# Substitutions in a minibinder against a Brucellaceae putative transcriptional regulator

The target is a putative transcriptional regulator from Brucellaceae, or possibly one domain of it.

Target sequence: MQIKVNIKARMAQAGIRNRELAPILGLNEPNTSLLINGKFKTISYEQMATLCKTLSCQPNDLFELVQ

Starting binder: SIYEPRAKRAARRLKNKLAEIRRELLDKKRKFPGSSRIQNKVRILRNLVDGISEKLEAVKKDPSMSAKEKLDAINEAMDAALVIHERVRAIQ

Here is the predicted structure of the unmutated complex.
Amino acid sequence: MQIKVNIKARMAQAGIRNRELAPILGLNEPNTSLLINGKFKTISYEQMATLCKTLSCQPNDLFELVQ
Amino acid sequence: SIYEPRAKRAARRLKNKLAEIRRELLDKKRKFPGSSRIQNKVRILRNLVDGISEKLEAVKKDPSMSAKEKLDAINEAMDAALVIHERVRAIQ
Repeated sequence: MQIKVNIKARMAQAGIRNRELAPILGLNEPNTSLLINGKFKTISYEQMATLCKTLSCQPNDLFELVQ
Repeated sequence: SIYEPRAKRAARRLKNKLAEIRRELLDKKRKFPGSSRIQNKVRILRNLVDGISEKLEAVKKDPSMSAKEKLDAINEAMDAALVIHERVRAIQ
């Protein structure tokens, strides 16, 4: 079992660019790219809340448990 | 520090820019009431503006940040706001 990260797909659907999201997350663009592609080992509750508010969605829209 | 007055001016400019963008978003919302495509663009761009506004207030209040660090964060946020503004003006 693993987590599929759908942040990038949701950003593409919304038309949100990395450079627009990066300062809101308090990250530079390279680290924002790592976060949205699921390359970080962890995500904070604050980061999750920021993503959900910005993308107008819920946590399970961004993270999917797959078998 | 020479950066404290600069950070305060940058914060004021960003706040004013965000207010301008919000007014233009409201104008677009009102101009295209029947377009769900445009209403969704307005909603998402408004979410970005709100995120930058929240970040600005957090930076202003953060006692662990130097004036130079605050200025740098505010300048980065302004760059994002300018990109968003171009997108708002392109709505049609």

All structures and outcomes here are computed predictions, not laboratory measurements.

## Trial 1: R87E

Problem. In helix 3 of the binder, R87 lies against target E20 and forms a salt bridge with it. It also hydrogen-bonds to the target's G15 backbone and sits near its positive R17. How does glutamate compare?

Solution. R87E ranks far worse than the starting design, which remains the current lead. The variant has no reliable predicted pose. Glutamate might suit R17, but it probably repels E20 and cannot donate the backbone hydrogen bond.

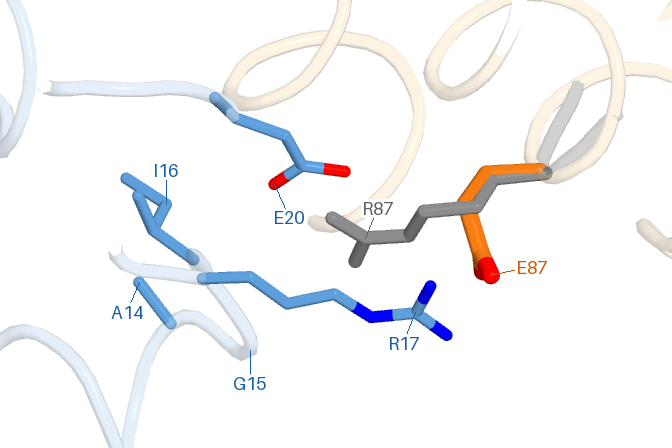
R87E overlaid on the earlier design's pose, with the old side chain gray, the new one orange, and target A14, G15, I16, R17 and E20 blue. Throughout, dashed lines are the polar contacts of just the one model drawn; the description keeps to bonds found in a majority of the models.

## Trial 2: R87I

Problem. The same binder arginine, partner to target G15 and E20, becomes isoleucine. What does an uncharged side chain do here?

Solution. It scores far below the current lead, and its placement is uncertain. Both replacements give up the salt bridge and hydrogen bond, suggesting that these matter more than any relief from repulsion by target R17.

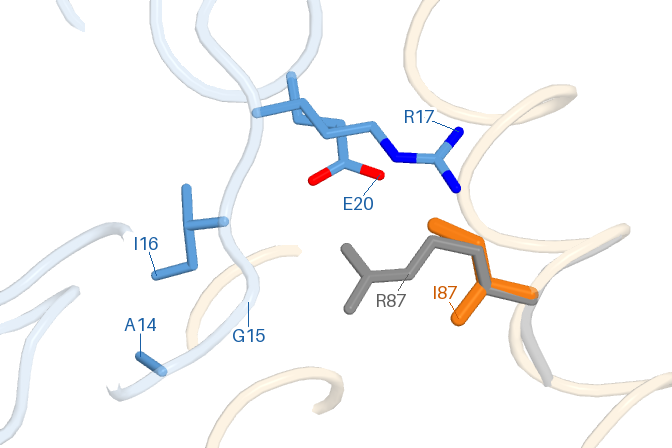
R87I overlaid on the earlier design's pose, near target G15, R17 and E20.

## Trial 3: N47Y

Problem. N47, in binder helix 2, rests on target T54 and hydrogen-bonds to target S56 and the backbone of K53 and T54. What happens with tyrosine?

Solution. The design ranks far worse, with no dependable pose. Asparagine's compact amide can both donate and accept hydrogen bonds, and a bulky ring probably cannot fit so close to the target backbone.

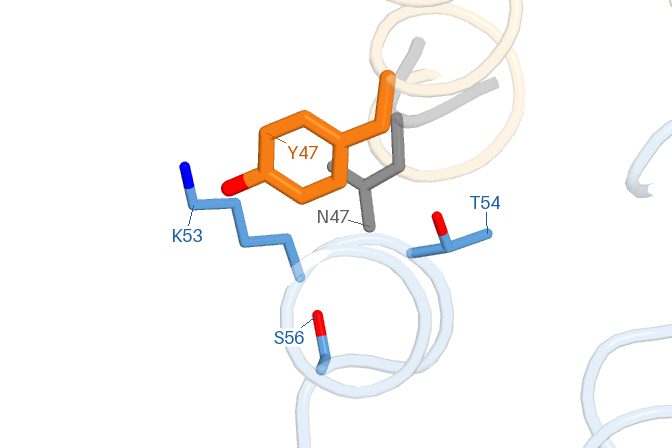
N47Y beside target K53, T54 and S56.

## Trial 4: K55V

Problem. Farther along binder helix 2, K55 only grazes target P23, I24 and G26. How does valine fare?

Solution. K55V scores below the current lead and cannot be placed with confidence. Valine may be too short to reach this patch, and its branching near the backbone is generally unfavorable in a helix.

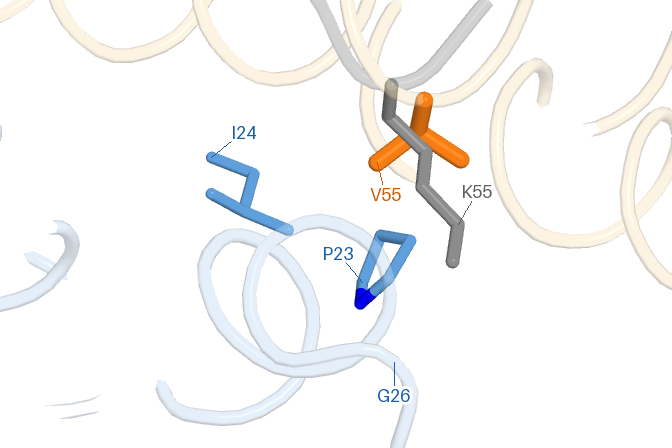
K55V with target P23, I24 and G26.

## Trial 5: G51L

Problem. G51 in binder helix 2 makes marginal contact with target I24. What follows from placing leucine there?

Solution. This substitution ranks worse, and no clear binding arrangement emerges. Leucine usually suits helices, so a plausible explanation is crowding: glycine may let the helix approach the target more closely.

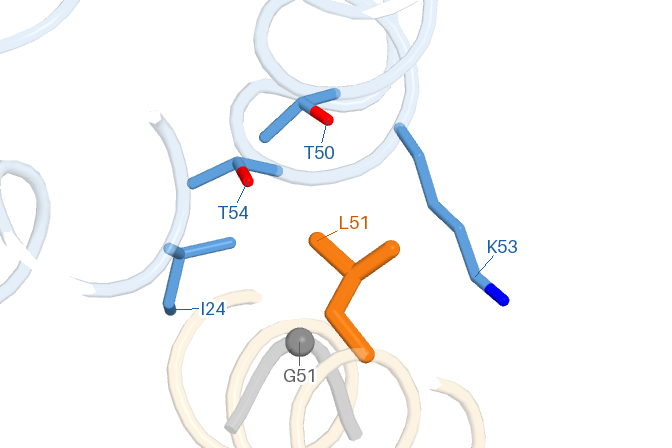
G51L among target I24, T50, K53 and T54.

## Trial 6: K55T

Problem. Binder K55, at the fringe of target P23, I24 and G26, now becomes threonine. How does a small polar residue compare?

Solution. Threonine ranks worse than the current lead's lysine, and its pose is unresolved. It resembles valine in shape but carries a hydroxyl, so their shared result points toward shortness, branching or lost charge as the cause.

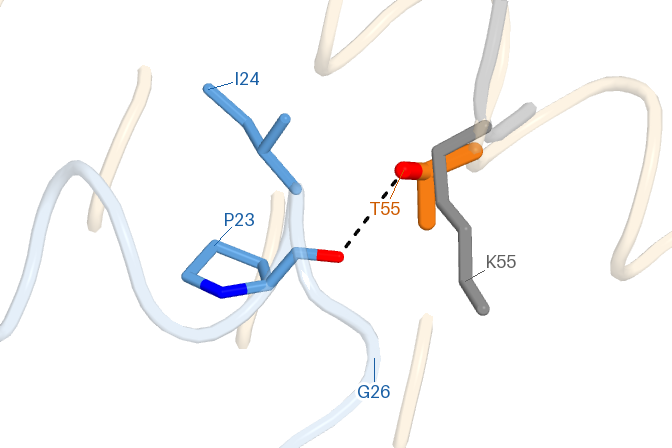
K55T with target P23, I24 and G26.

## Trial 7: A80K

Problem. A80 in binder helix 3 sets its methyl group against target P23. What is the effect of lysine?

Solution. The variant scores far below the current lead and lacks a trustworthy pose. Alanine probably occupies a tight space, where a long chain would clash or bury its charge.

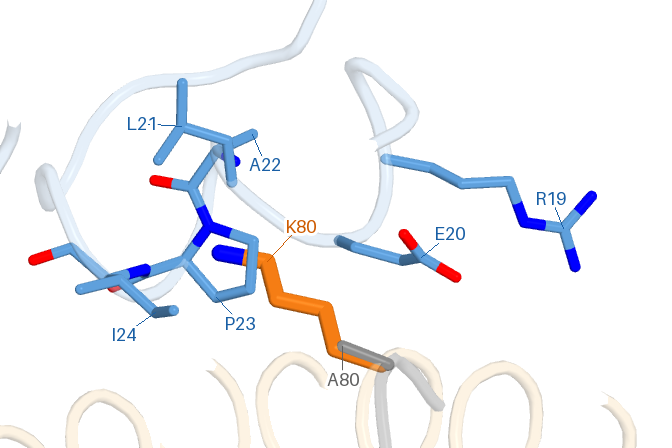
A80K overlaid on the earlier design's pose, beside target R19 through I24.

## Trial 8: I44M

Problem. I44 in binder helix 2 nestles against target A14 and I16. How does the more flexible methionine do?

Solution. The two rank about the same, so I44 stays. M44 keeps the contact with A14 but not I16, while binder V83 gains one with target R19. These changes may offset each other.

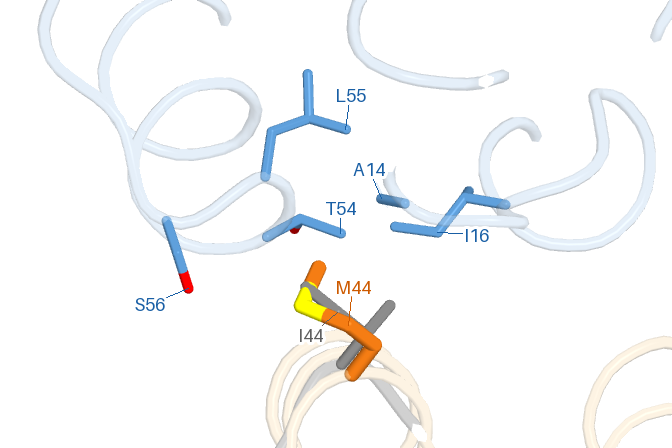
I44M with target A14, I16, T54, L55 and S56.

## Trial 9: K55R

Problem. Arginine replaces binder K55, which brushes target P23, I24 and G26. What comes of exchanging one positive residue for another?

Solution. K55R ranks better and becomes the current lead. R55 still only skims those residues, but binder V83 now meets target R19, and binder R87 meets target R17. A long, positive side chain seems to suit position 55, though its own contacts do not explain the advantage over lysine.

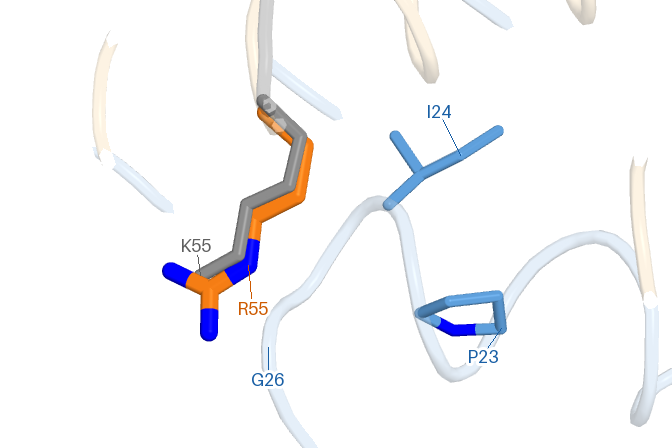
K55R with target P23, I24 and G26.

## Trial 10: E76S

Problem. E76 in binder helix 3 has only a glancing contact with target P23. Where does serine rank?

Solution. It scores above the current lead, so E76S is carried forward with K55R. Serine's contact with P23 is also marginal. Removing bulk or negative charge may help, but the contacts show no clear reason.

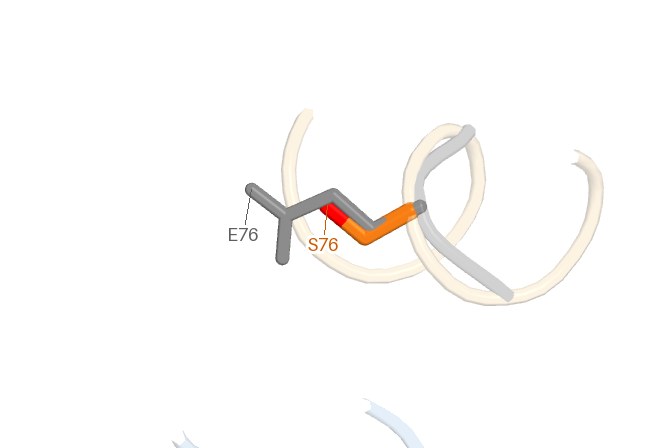
E76S, with no target residue close enough to be drawn.

## Trial 11: A77T

Problem. The neighboring binder residue, A77, also scarcely reaches target P23. What does threonine change?

Solution. A77T ranks worse and is dropped. T77 remains at the edge of P23, while binder R55 gains a hydrogen bond to that proline's backbone. The contacts do not account for the decline, which may reflect threonine's lower preference for helices.

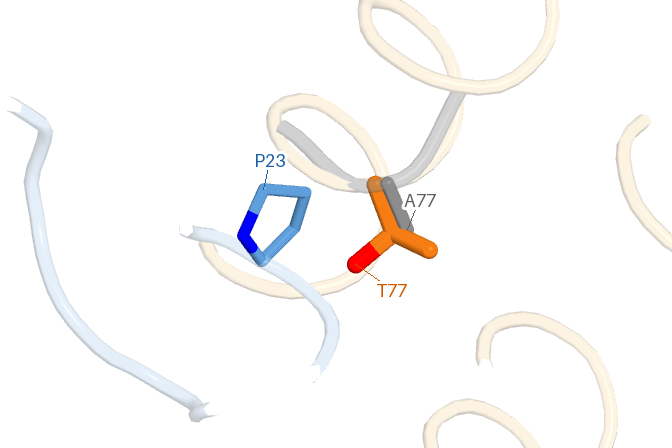
A77T beside target P23.

## Trial 12: N47V

Problem. In the current lead, binder N47 lies on target T54 and hydrogen-bonds to its backbone and to target S56. How does valine, similar in size but nonpolar, compare?

Solution. Valine scores below asparagine. It still touches T54, but both hydrogen bonds disappear, as does the one from binder R43 to S56. Together with N47Y, this suggests that the site favors a side chain that is both compact and polar.

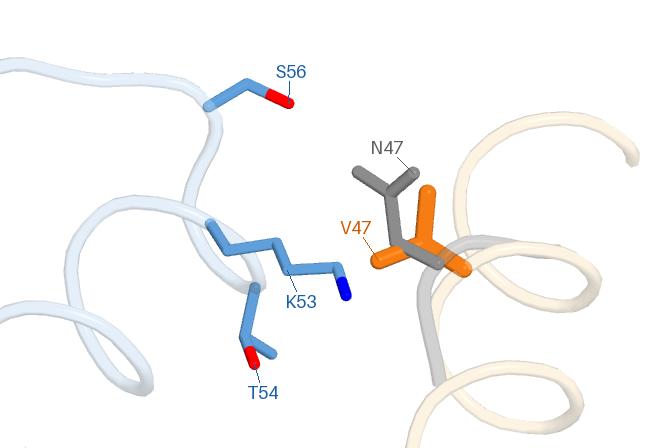
N47V beside target K53, T54 and S56.

## Trial 13: V83H

Problem. V83 in binder helix 3 leans on target R19 and E20. What happens with histidine?

Solution. The ranking is essentially unchanged, and valine is retained. H83 lies against R19 and hydrogen-bonds to it, but gives up the contact with E20, apparently an even trade.

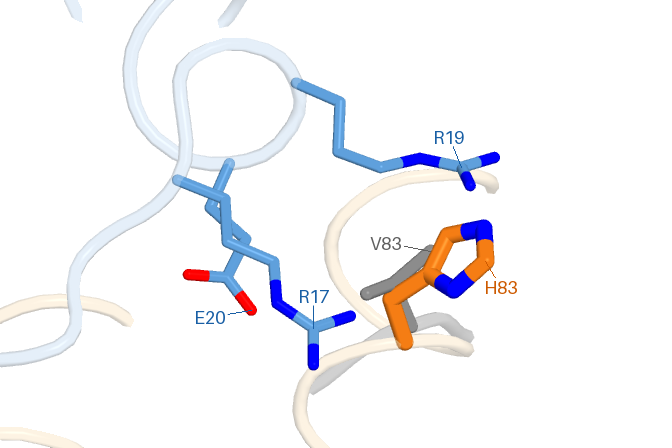
V83H with target R17, R19 and E20.

## Trial 14: L48Y

Problem. L48 in binder helix 2 sits against target I16 and E20. How does the design respond to tyrosine?

Solution. It ranks far worse than the current lead, with no well-defined complex predicted. The rigid ring is probably too large for leucine's space, and its hydroxyl may be buried without a partner.

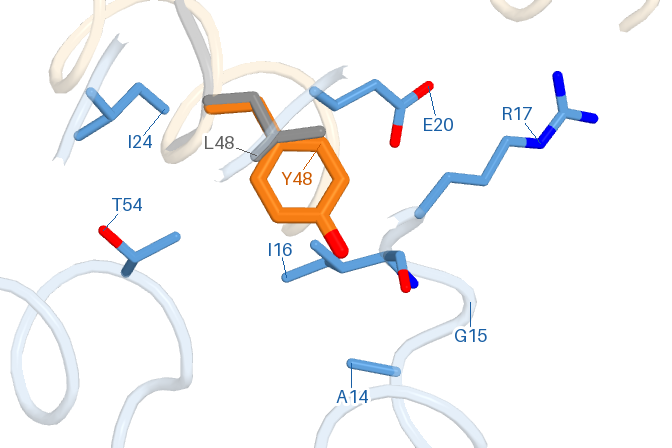
L48Y overlaid on the earlier design's pose, near target I16, E20, I24 and T54.

## Trial 15: L48S

Problem. Serine now replaces binder L48 opposite target I16 and E20. What does a smaller residue do?

Solution. L48S also scores far below the current lead, and its pose is uncertain. Serine likely leaves a gap beside I16, sacrificing the nonpolar contact that leucine supplies.

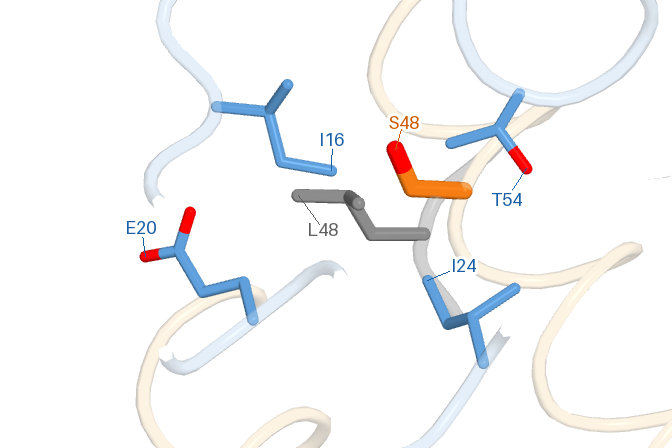
L48S with target I16, E20, I24 and T54.

## Trial 16: V83D

Problem. Binder V83 touches both the target's positive R19 and its negative E20. How does aspartate fare in this mixed setting?

Solution. V83D ranks better, joining K55R and E76S in the current lead. D83 forms salt bridges with target R17 and R19 while staying against E20. Attraction to the arginines, which valine and neutral histidine cannot match, probably outweighs the nearby like charge.

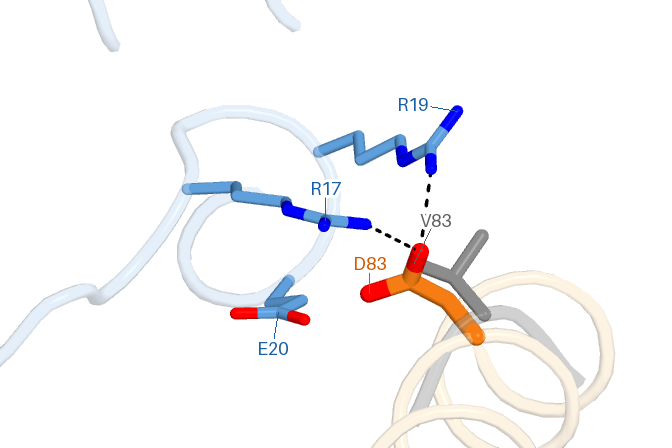
V83D with target R17, R19 and E20.

## Trial 17: L48M

Problem. Binder L48, in contact with target I16 and E20, becomes methionine. Where does this variant rank?

Solution. It comes out about level with the current lead, which keeps leucine. M48 preserves both contacts and also reaches target I24. Set beside tyrosine and serine, this suggests that a medium-sized hydrophobic residue is what the site needs.

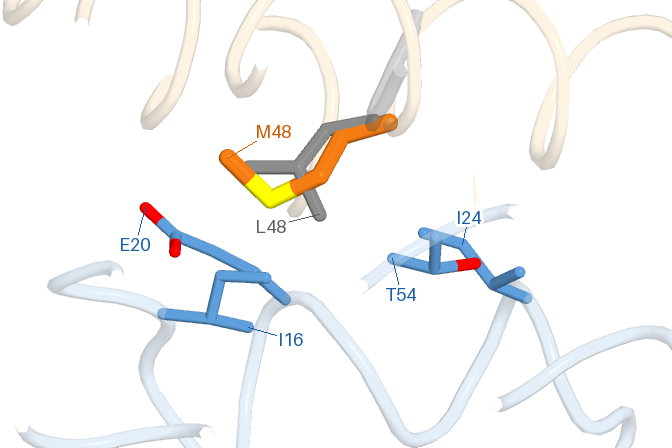
L48M with target I16, E20, I24 and T54.

## Trial 18: A77L

Problem. Binder A77, just within reach of target P23, becomes leucine. What is the result?

Solution. A77L scores above the current lead and is kept. L77 packs against P23, and binder R55, S76 and A80 settle against target I24, P23 and E20, respectively. Leucine reaches farther than alanine or threonine and suits a helix better than threonine, which may allow a snugger fit.

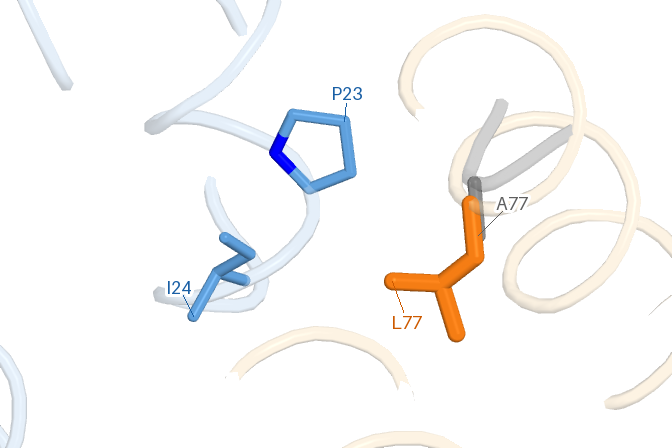
A77L beside target P23 and I24.

## The design with K55R, E76S, A77L and V83D

The best design overall carries these four substitutions. It ranks far better than the start, and its interface is predicted with confidence.

Final binder: SIYEPRAKRAARRLKNKLAEIRRELLDKKRKFPGSSRIQNKVRILRNLVDGISERLEAVKKDPSMSAKEKLDAINSLMDAALDIHERVRAIQ

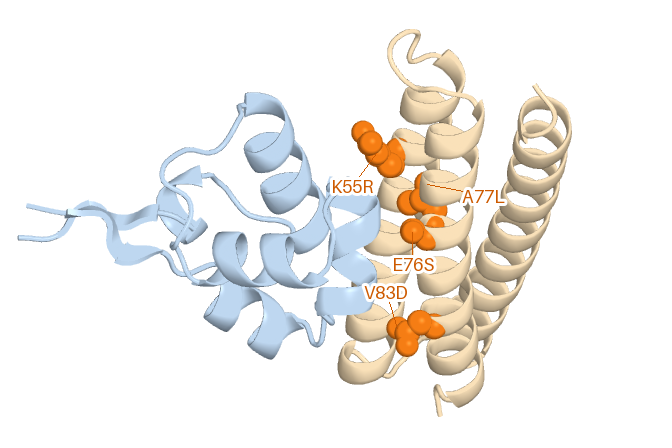
The whole final complex, with the target pale blue, the binder pale orange and the side chains that differ from the start as orange spheres.

## What this target wants from a binder

On binder helix 2, the predictions favor medium-sized hydrophobic residues at 44 and 48, facing target A14 and I16, with methionine tolerated at either. Position 47 favors asparagine, which hydrogen-bonds to target T54 and S56, and arginine ranks best of the residues tried at 55. Binder R43, I52 and E54 engage target S56, I24 and K53, respectively, but no trial varies them.

On helix 3, the predictions favor complementary charges: arginine at 87 for target E20 and the G15 backbone, and aspartate at 83 for target R17 and R19. Binder I84, also untested, adds contact with E20. Near target P23, the preferred binder residues are serine at 76, leucine at 77 and alanine at 80.

The largest predicted penalties come from replacing binder R87 with glutamate or isoleucine, or from placing tyrosine at 47 or 48, serine at 48 or lysine at 80. The predictions also disfavor valine at 47 or 55, threonine at 55 or 77, and leucine in place of G51.